Researcher: The target is a ferritin-like domain-containing protein from Paeniclostridium sordellii.

Target sequence: MKLYEYIYLANMYIQISKVEMHHLDILGQVITLLGGNPQYRGSYSTNFKPWNRSFVYYGVNICERLYKDLESEYSAIASYKRHIEIIDDDYIRKILQRIILDEKVHIKHFKSAIKKYCN

Starting minibinder: MSELEEYRSYLSSGDSDSAFFAFLVLLVKAVKEGNLELLKEVVRTARENGAPVDIDVDEYPSGEDLRRRVQ

Predicted starting complex, target first:
């Protein structure tokens, strides 16, 4: 993979990370409003933490990272949808719905990068 | 503390997620500023910590060439 391809992916990840940090800030405020209800904590797990111990050994494996981050986006969306069904608060449901839209944009970016650079 | 020192700190503590983002940010910074010394140091640091980084830093004879050719 050439340096300009690393730079393209780096810019993509930096933009996604900025959105995810904004989501974490918003969700932290929501948890405070809900009094720290544990059933909502799962909806904050939108970090890009790929758990593939077979391939994580202190390195940067871009394709492995892209696949794991894509799976993390799907998992986050599933969690947000589940919480929207059970939360009795229209304001919080709308926040989660907006976050889902952003996660779908991230999925499109991850899929495009995987197709282009990972086969 | 410099961004490079933060990257090294994340590597030494085993915080691979923070190390990944620090690496990407440092690559962008080096290219944007035409800082070939930083690029070489970032790639060397990653390789020393087991990252399979396939960047030929010797392809760029100067920081101006780096800035011009990559972005």
């Amino acid at each position: 993979m050439k340096l300009y391809e690393y730079i393209y992916l780096a810019n993509m990840y930096i933009q996604i990370s900025k959105v995810e940090m904004h989501h974490l800030d918003i969700l932290g405020q929501v948890i405070t409003l809900l009094g720290g209800n544990p059933q909502y904590r799962g909806s904050y797990s939108t970090n890009f933490k790929p758990w593939n111990r077979s391939f994580v050994y202190y390195g940067v494996n871009i394709c492995e990272r892209l696949y794991k981050d894509l799976e993390s986006e799907y998992s986050a969306i599933a969690s947000y949808k589940r919480h929207i069904e059970i939360i009795d608060d229209d304001y919080i449901r709308k926040i989660l719905q907006r976050i889902i839209l952003d996660e779908k944009v991230h999925i499109k970016h991850f899929k495009s990068a995987i197709k282009k650079y990972c086969n | 503390m410099s961004e490079l020192e933060e990257y090294r700190s994340y590597l030494s503590s085993g915080d691979s997620d923070s190390a990944f983002f620090a690496f990407l940010v440092l690559l962008v910074k080096a290219v944007k500023e035409g800082n070939l010394e930083l690029l070489k140091e970032v790639v060397r640091t990653a390789r020393e910590n087991g990252a399979p980084v396939d960047i030929d830093v010797d392809e760029y004879p100067s920081g101006e060439d780096l800035r011009r050719r990559v972005q």

All structures and binding outcomes here are computed predictions rather than measurements.

Tell me if editing the binder's Leu27 to Lys compromises predicted binding.

Modeller: Yes, severely. Leu27, in the binder's second helix, packs against the target's Tyr6, and with Lys there is no reliable bound pose. A charged amine is costly to shield from water, so this spot probably needs a nonpolar side chain.

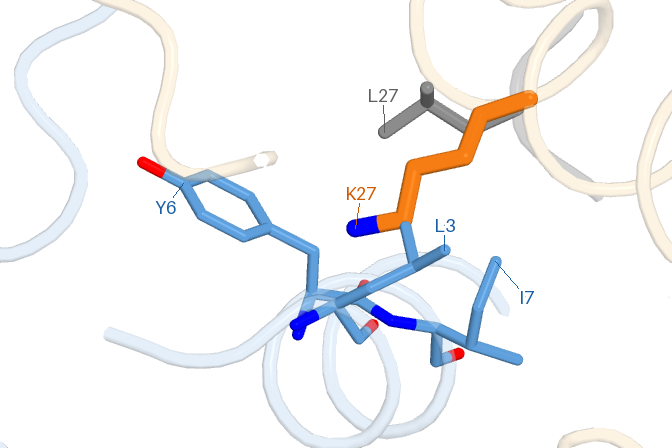
Leu27 to Lys, laid onto the earlier design's pose near target Leu3, Tyr6 and Ile7, with the old side chain gray, the new one orange and target residues blue. Each close-up shows one of several predicted models, with close polar atoms joined by dashes; the text goes by what most predictions agree on, which may be fewer bonds.

Researcher: Do Phe21 to Tyr and Leu24 to Met leave the target bound more firmly than the starting design does?

Modeller: Yes, more firmly in the prediction, and both carry forward. In the second helix, Tyr21 keeps Phe's contact with target Ser17 and adds target Ile14. Met24 stays against target Ala10 but loses target Tyr13. The wider reach at 21 may help, though neither edit appears alone.

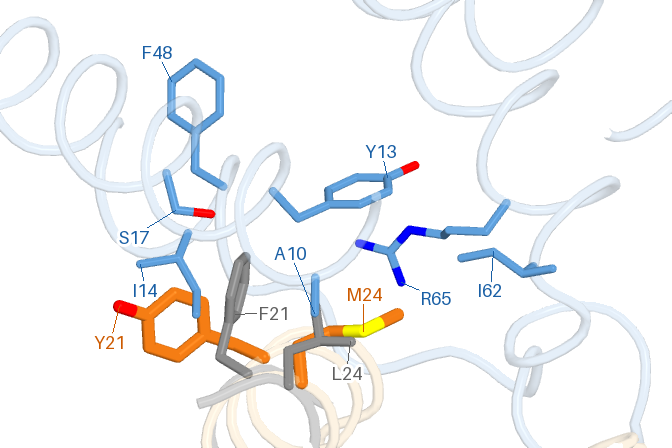
Phe21 to Tyr and Leu24 to Met, with target Ala10, Tyr13, Ile14 and Ser17.

Researcher: Is the variant with Phe20 to His and Tyr21 to Val worse at binding than the best design so far?

Modeller: No, they're predicted to be comparable, so the edits aren't kept. His20 retains the target's Tyr13 and Arg65 but gives up its Ile62. Val21 holds only target Ser17, while binder Met24 regains target Tyr13. Large rings seem dispensable at these helix positions.

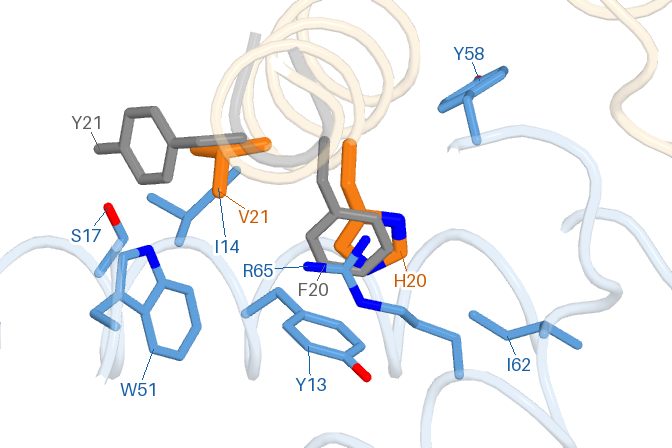
Phe20 to His and Tyr21 to Val, with target Tyr13, Ile14, Ser17, Ile62 and Arg65.

Researcher: Does combining Phe20 to His and Tyr21 to Val with Pro52 to Lys leave binding intact?

Modeller: Yes, and it improves predicted binding, so all three are kept. The helix contacts change just as before, which points to the loop edit as the difference. Pro52 lies against the target's Val60 and Asn61, and Lys52 only against Asn61, so the contacts don't explain the gain. Removing proline may free the backbone to fit better.

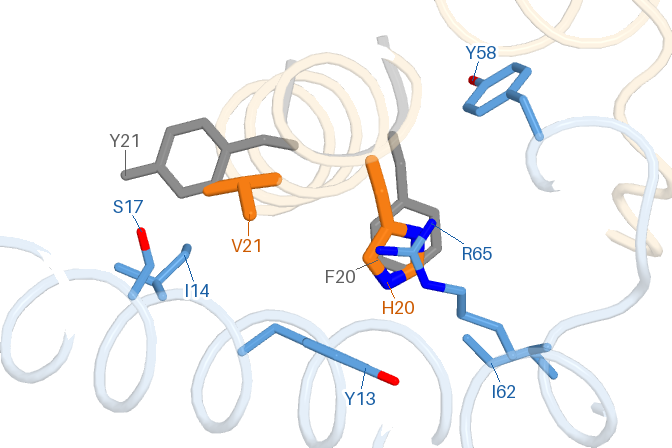
Phe20 to His and Tyr21 to Val, with target Tyr13, Ser17, Tyr58 and Arg65.

Researcher: Tell me if Leu11 to Val, Val31 to Thr and Lys52 to Ile weaken binding.

Modeller: Yes, predicted binding is weaker, and they're dropped. Val11, in the first helix, still meets target Tyr58, but the binder's Tyr7 and Ala19 lose that residue, including Tyr7's hydrogen bond. Thr31, in the second helix, still lies against target Leu3 and Ile7, bringing a hydroxyl to a greasy patch. Either change could outweigh Ile52's added contact with target Gly59.

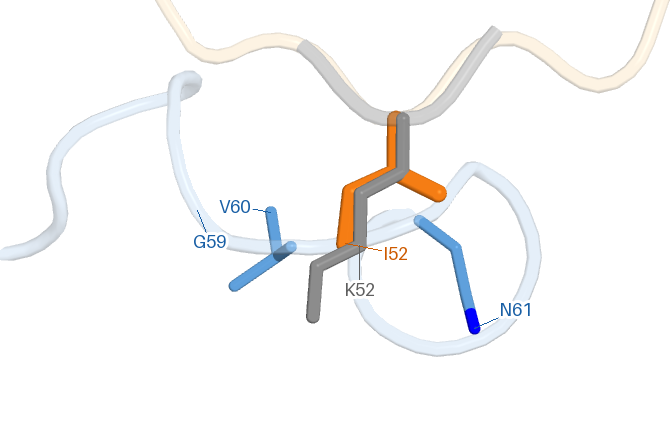
Lys52 to Ile, with target Gly59, Val60 and Asn61.

Researcher: I'm curious whether Val21 to Asp with Ala46 to Leu holds the target more firmly than the best design so far.

Modeller: No, far less firmly by prediction, with no dependable pose. Val21 rests on target Ser17, and Ala46, in the third helix, only grazes target Tyr58. Asp may bury a charge where uncharged residues have served, or Leu may crowd its surroundings.

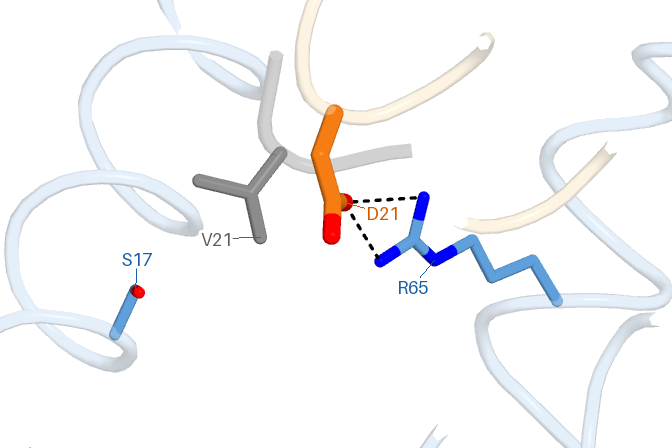
Val21 to Asp, with target Ser17 and Arg65.

Researcher: Is the variant with Leu11 to Lys, Val21 to Leu and Ile55 to Val a poorer binder?

Modeller: Yes, it's predicted to be much poorer, and the pose shifts. Lys11 loses Leu's contact with target Tyr58, and binder Tyr7 loses its hydrogen bond there. Leu21 adds target Ile14, and Val55, in the loop, keeps target Leu3 and Tyr6. The lost nonpolar contact at 11 is a plausible cause, but it isn't isolated.

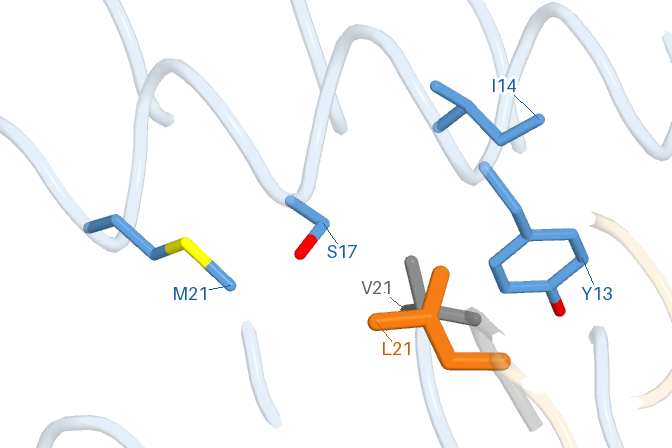
Val21 to Leu, with target Tyr13, Ile14, Ser17 and Met21.

Researcher: Does Ala51 to Phe leave binding intact?

Modeller: Yes, and predicted binding improves greatly, making this the best design so far. Ala51, in the loop, touches target Tyr58, whereas Phe spreads across the target's Tyr57, Val60, Asn61 and Ile62. Binder Gly50 and Lys52 gain hydrogen bonds to the backbone of target Gly59. Binder Tyr7 lets go of target Tyr58, and binder Leu11 moves to target Tyr57. The ring probably fills a nonpolar space and seats the two loops together.

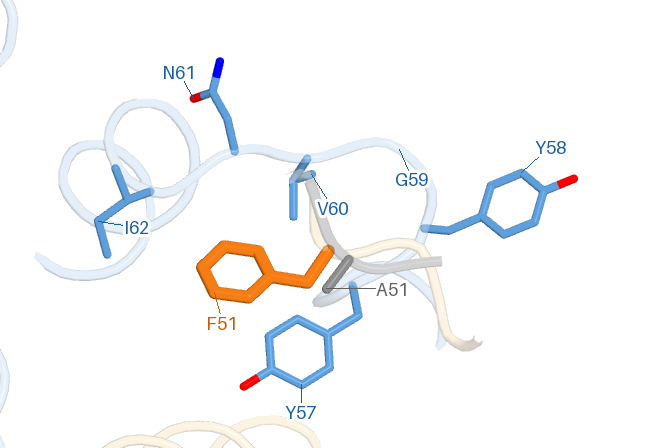
Ala51 to Phe, with the target loop from Tyr57 to Asn61 and the adjoining Ile62.

Researcher: Tell me if Asp15 to Glu, His20 to Tyr and Phe51 to Tyr compromise binding.

Modeller: Yes, heavily, and the prediction finds no trustworthy pose. Asp15, in a loop, has no lasting target contact to lose. His20 sits against target Tyr13 and Arg65, and Phe51 against the target loop. New hydroxyls could be hard to accommodate at either site, but I can't single out an edit.

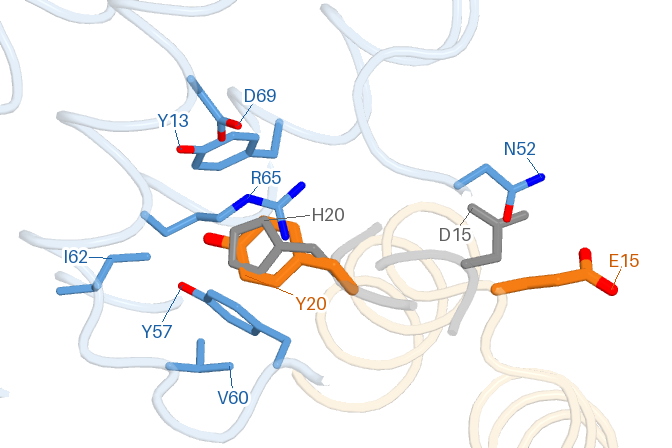
His20 to Tyr and Asp15 to Glu, with target Tyr13, Tyr57, Ile62 and Arg65.

Researcher: Do Ser13 to Pro, Asp17 to Glu and Val25 to Thr give a firmer hold than the best design so far?

Modeller: No, the modelled hold is much weaker. In the second helix, Glu17 keeps Asp's salt bridge to target Arg65 and stays near the like-charged target Asp69. Thr25 only brushes target Ile14, where Val packs properly, and binder Lys52 loses its hydrogen bond to target Gly59. Position 13 makes no stable target contact either way, but proline could disturb the first helix. That, or the weaker packing, may be responsible.

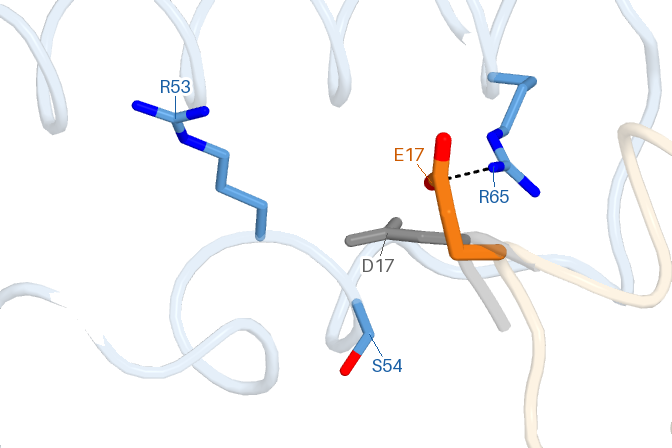
Asp17 to Glu, with target Arg53, Ser54 and Arg65.

Researcher: Is the variant with Asp17 to Trp, Val25 to Met and Val42 to Thr worse at binding?

Modeller: No, it's predicted to be better, and all three carry forward. Trp17 gives up the salt bridge, removes the charge near target Asp69 and lies across the target's Tyr13, Ile16 and Ser17. Binder Ser16 now hydrogen-bonds to target Arg65, though Lys52 loses its bond to target Gly59. Met25 keeps target Ile14, and position 42, in the third helix, stays off the interface. Broad aromatic packing may be worth more than the ion pair, though Trp can't take sole credit.

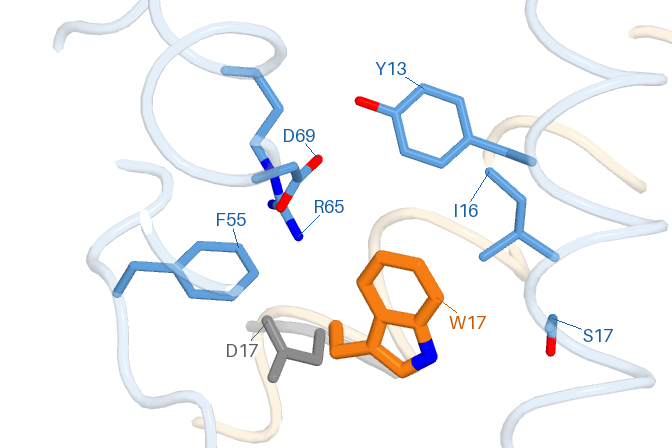
Asp17 to Trp, with target Tyr13, Ile16, Ser17, Arg65 and Asp69.

Researcher: Does binding survive Phe23 to Tyr, Asn49 to Arg and Phe51 to Leu?

Modeller: No, predicted binding is badly impaired, with no credible pose. Phe23, in the second helix, has no consistent target contact, and Asn49, in the third, only skims target Tyr57 and Tyr58. Leu may cover the target loop less well than Phe51's flat ring, although the other edits could upset the fold or fit.

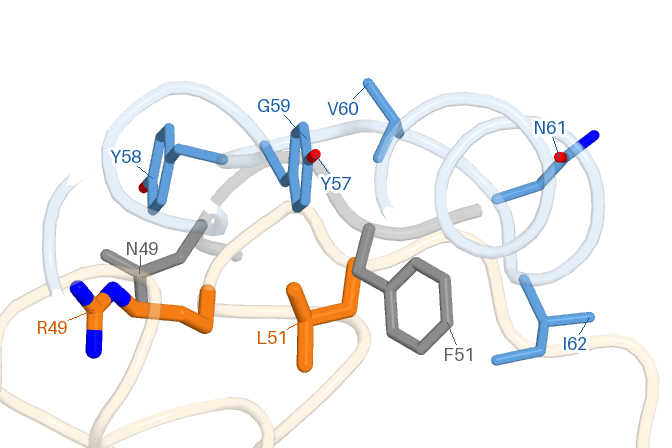
Phe51 to Leu and Asn49 to Arg, with target Tyr57, Tyr58, Val60 and Ile62.

Researcher: Tell me if Leu27 to Gln with Glu59 to Met harms binding.

Modeller: Yes, predicted binding falls sharply and no pose is dependable. Glu59, in a loop, hardly reaches target Lys2, while Leu27 packs against target Tyr6. Given the earlier result with Lys, I suspect position 27 rejects polar side chains even when they're neutral.

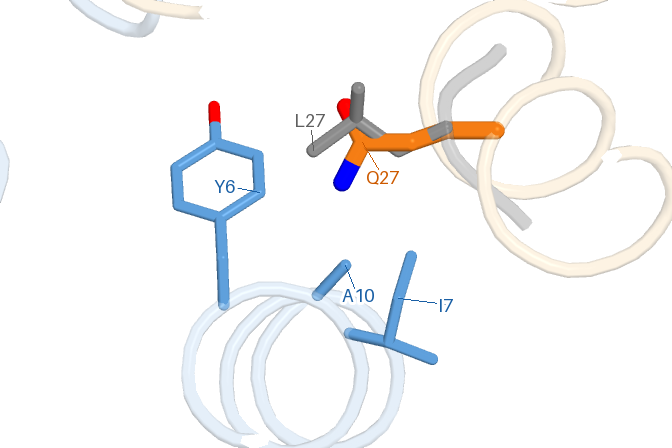
Leu27 to Gln, with target Tyr6, Ile7 and Ala10.

Researcher: I'm curious whether Tyr7 to Arg, Ser16 to Asn and Met24 to Arg bind the target more firmly.

Modeller: No, far less firmly in the model, which yields no convincing pose. Tyr7, in the first helix, only grazes target Tyr57, but Ser16 hydrogen-bonds to target Arg65, and Met24 rests on target Ala10 and Tyr13. Putting Arg into that last, largely nonpolar site seems the likeliest of several possible causes.

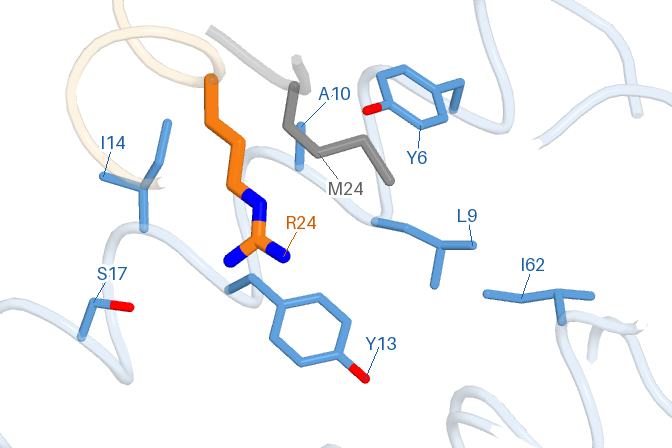
Met24 to Arg, with target Tyr6, Leu9, Ala10, Tyr13 and Ile14.

Researcher: Is the Leu39 to Ala variant worse than the best design so far?

Modeller: Yes, far worse in predicted binding. Leu39 reaches from the third helix to target Leu3, and Ala makes no lasting contact. The pose shifts: binder Trp17 loses target Tyr13 and Ile16, and binder Ser16 loses target Arg65. New contacts, such as binder Phe23 with target Tyr6, don't compensate. Leucine's bulk apparently helps position the whole interface.

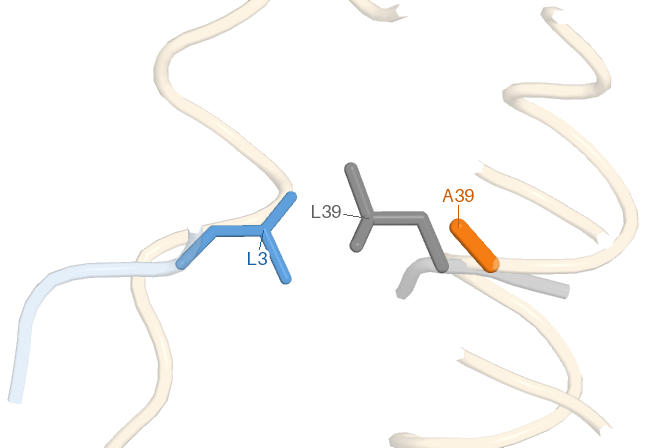
Leu39 to Ala, with target Leu3.

Researcher: Do Asn49 to Phe, Phe51 to Tyr and Val53 to Tyr leave binding intact?

Modeller: Yes, predicted binding is essentially unchanged, so they aren't adopted. Phe49 just brushes target Phe55, and Tyr51 keeps only target Val60. In the same binder loop, Tyr53 packs against target Tyr6, which Val only grazes, and against target Ile62. Asp54's backbone gains a hydrogen bond to target Tyr6, while binder Leu27 loses that residue and Lys52 loses its packing on target Val60. Gains may offset losses, and Tyr51 is evidently tolerable in this setting.

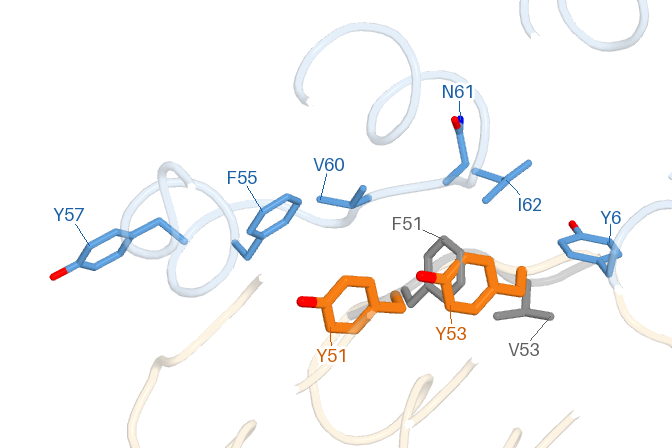
Phe51 to Tyr and Val53 to Tyr, with target Tyr6, Phe55, Tyr57, Val60 and Ile62.

Researcher: Which design is best overall?

Modeller: The one combining Asp17 to Trp, Phe20 to His, Phe21 to Val, Leu24 to Met, Val25 to Met, Val42 to Thr, Ala51 to Phe and Pro52 to Lys. It's predicted to bind far better than the start, with a confidently modelled interface.

Its sequence: MSELEEYRSYLSSGDSWSAHVAFMMLLVKAVKEGNLELLKETVRTARENGFKVDIDVDEYPSGEDLRRRVQ

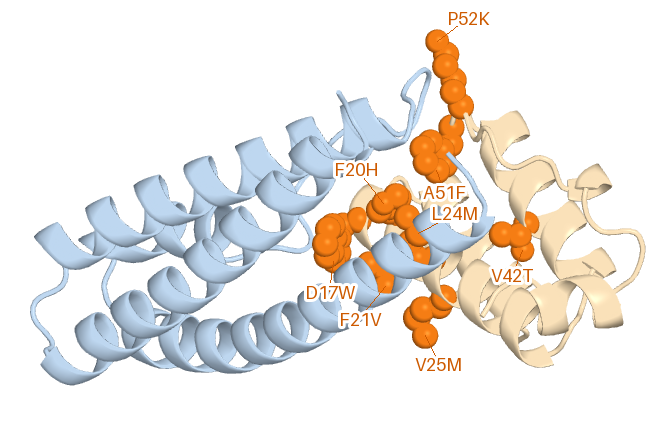
The whole final complex, with the target pale blue, the binder pale orange and side chains that differ from the start as orange spheres.

Researcher: What does this target want from a binder?

Modeller: The predictions favor nonpolar cover along the target's first helix. Binder Leu27 and Leu39 have the clearest support, meeting target Tyr6 and Leu3, with binder Val31, Ile55, Tyr60 and Val70 also surrounding Leu3. Further along, they favor binder Met24, Met25 and Trp17 over the target's Ala10, Tyr13, Ile14 and Ile16. Binder positions 20 and 21 accept the smaller His and Val, and target Arg65 can take a hydrogen bond from binder Ser16 in place of a salt bridge.

At the target loop around Tyr57 and Val60, they favor an aromatic ring at binder 51, preferably Phe, with Leu11 in support and backbone hydrogen bonds from Gly50 and Lys52. They argue against a charge at binder 27 or shrinking Leu39. On evidence from combined edits only, they also disfavor charges at binder 11, 21 and 24, polar residues at 25, 27 and 31, and proline at 13.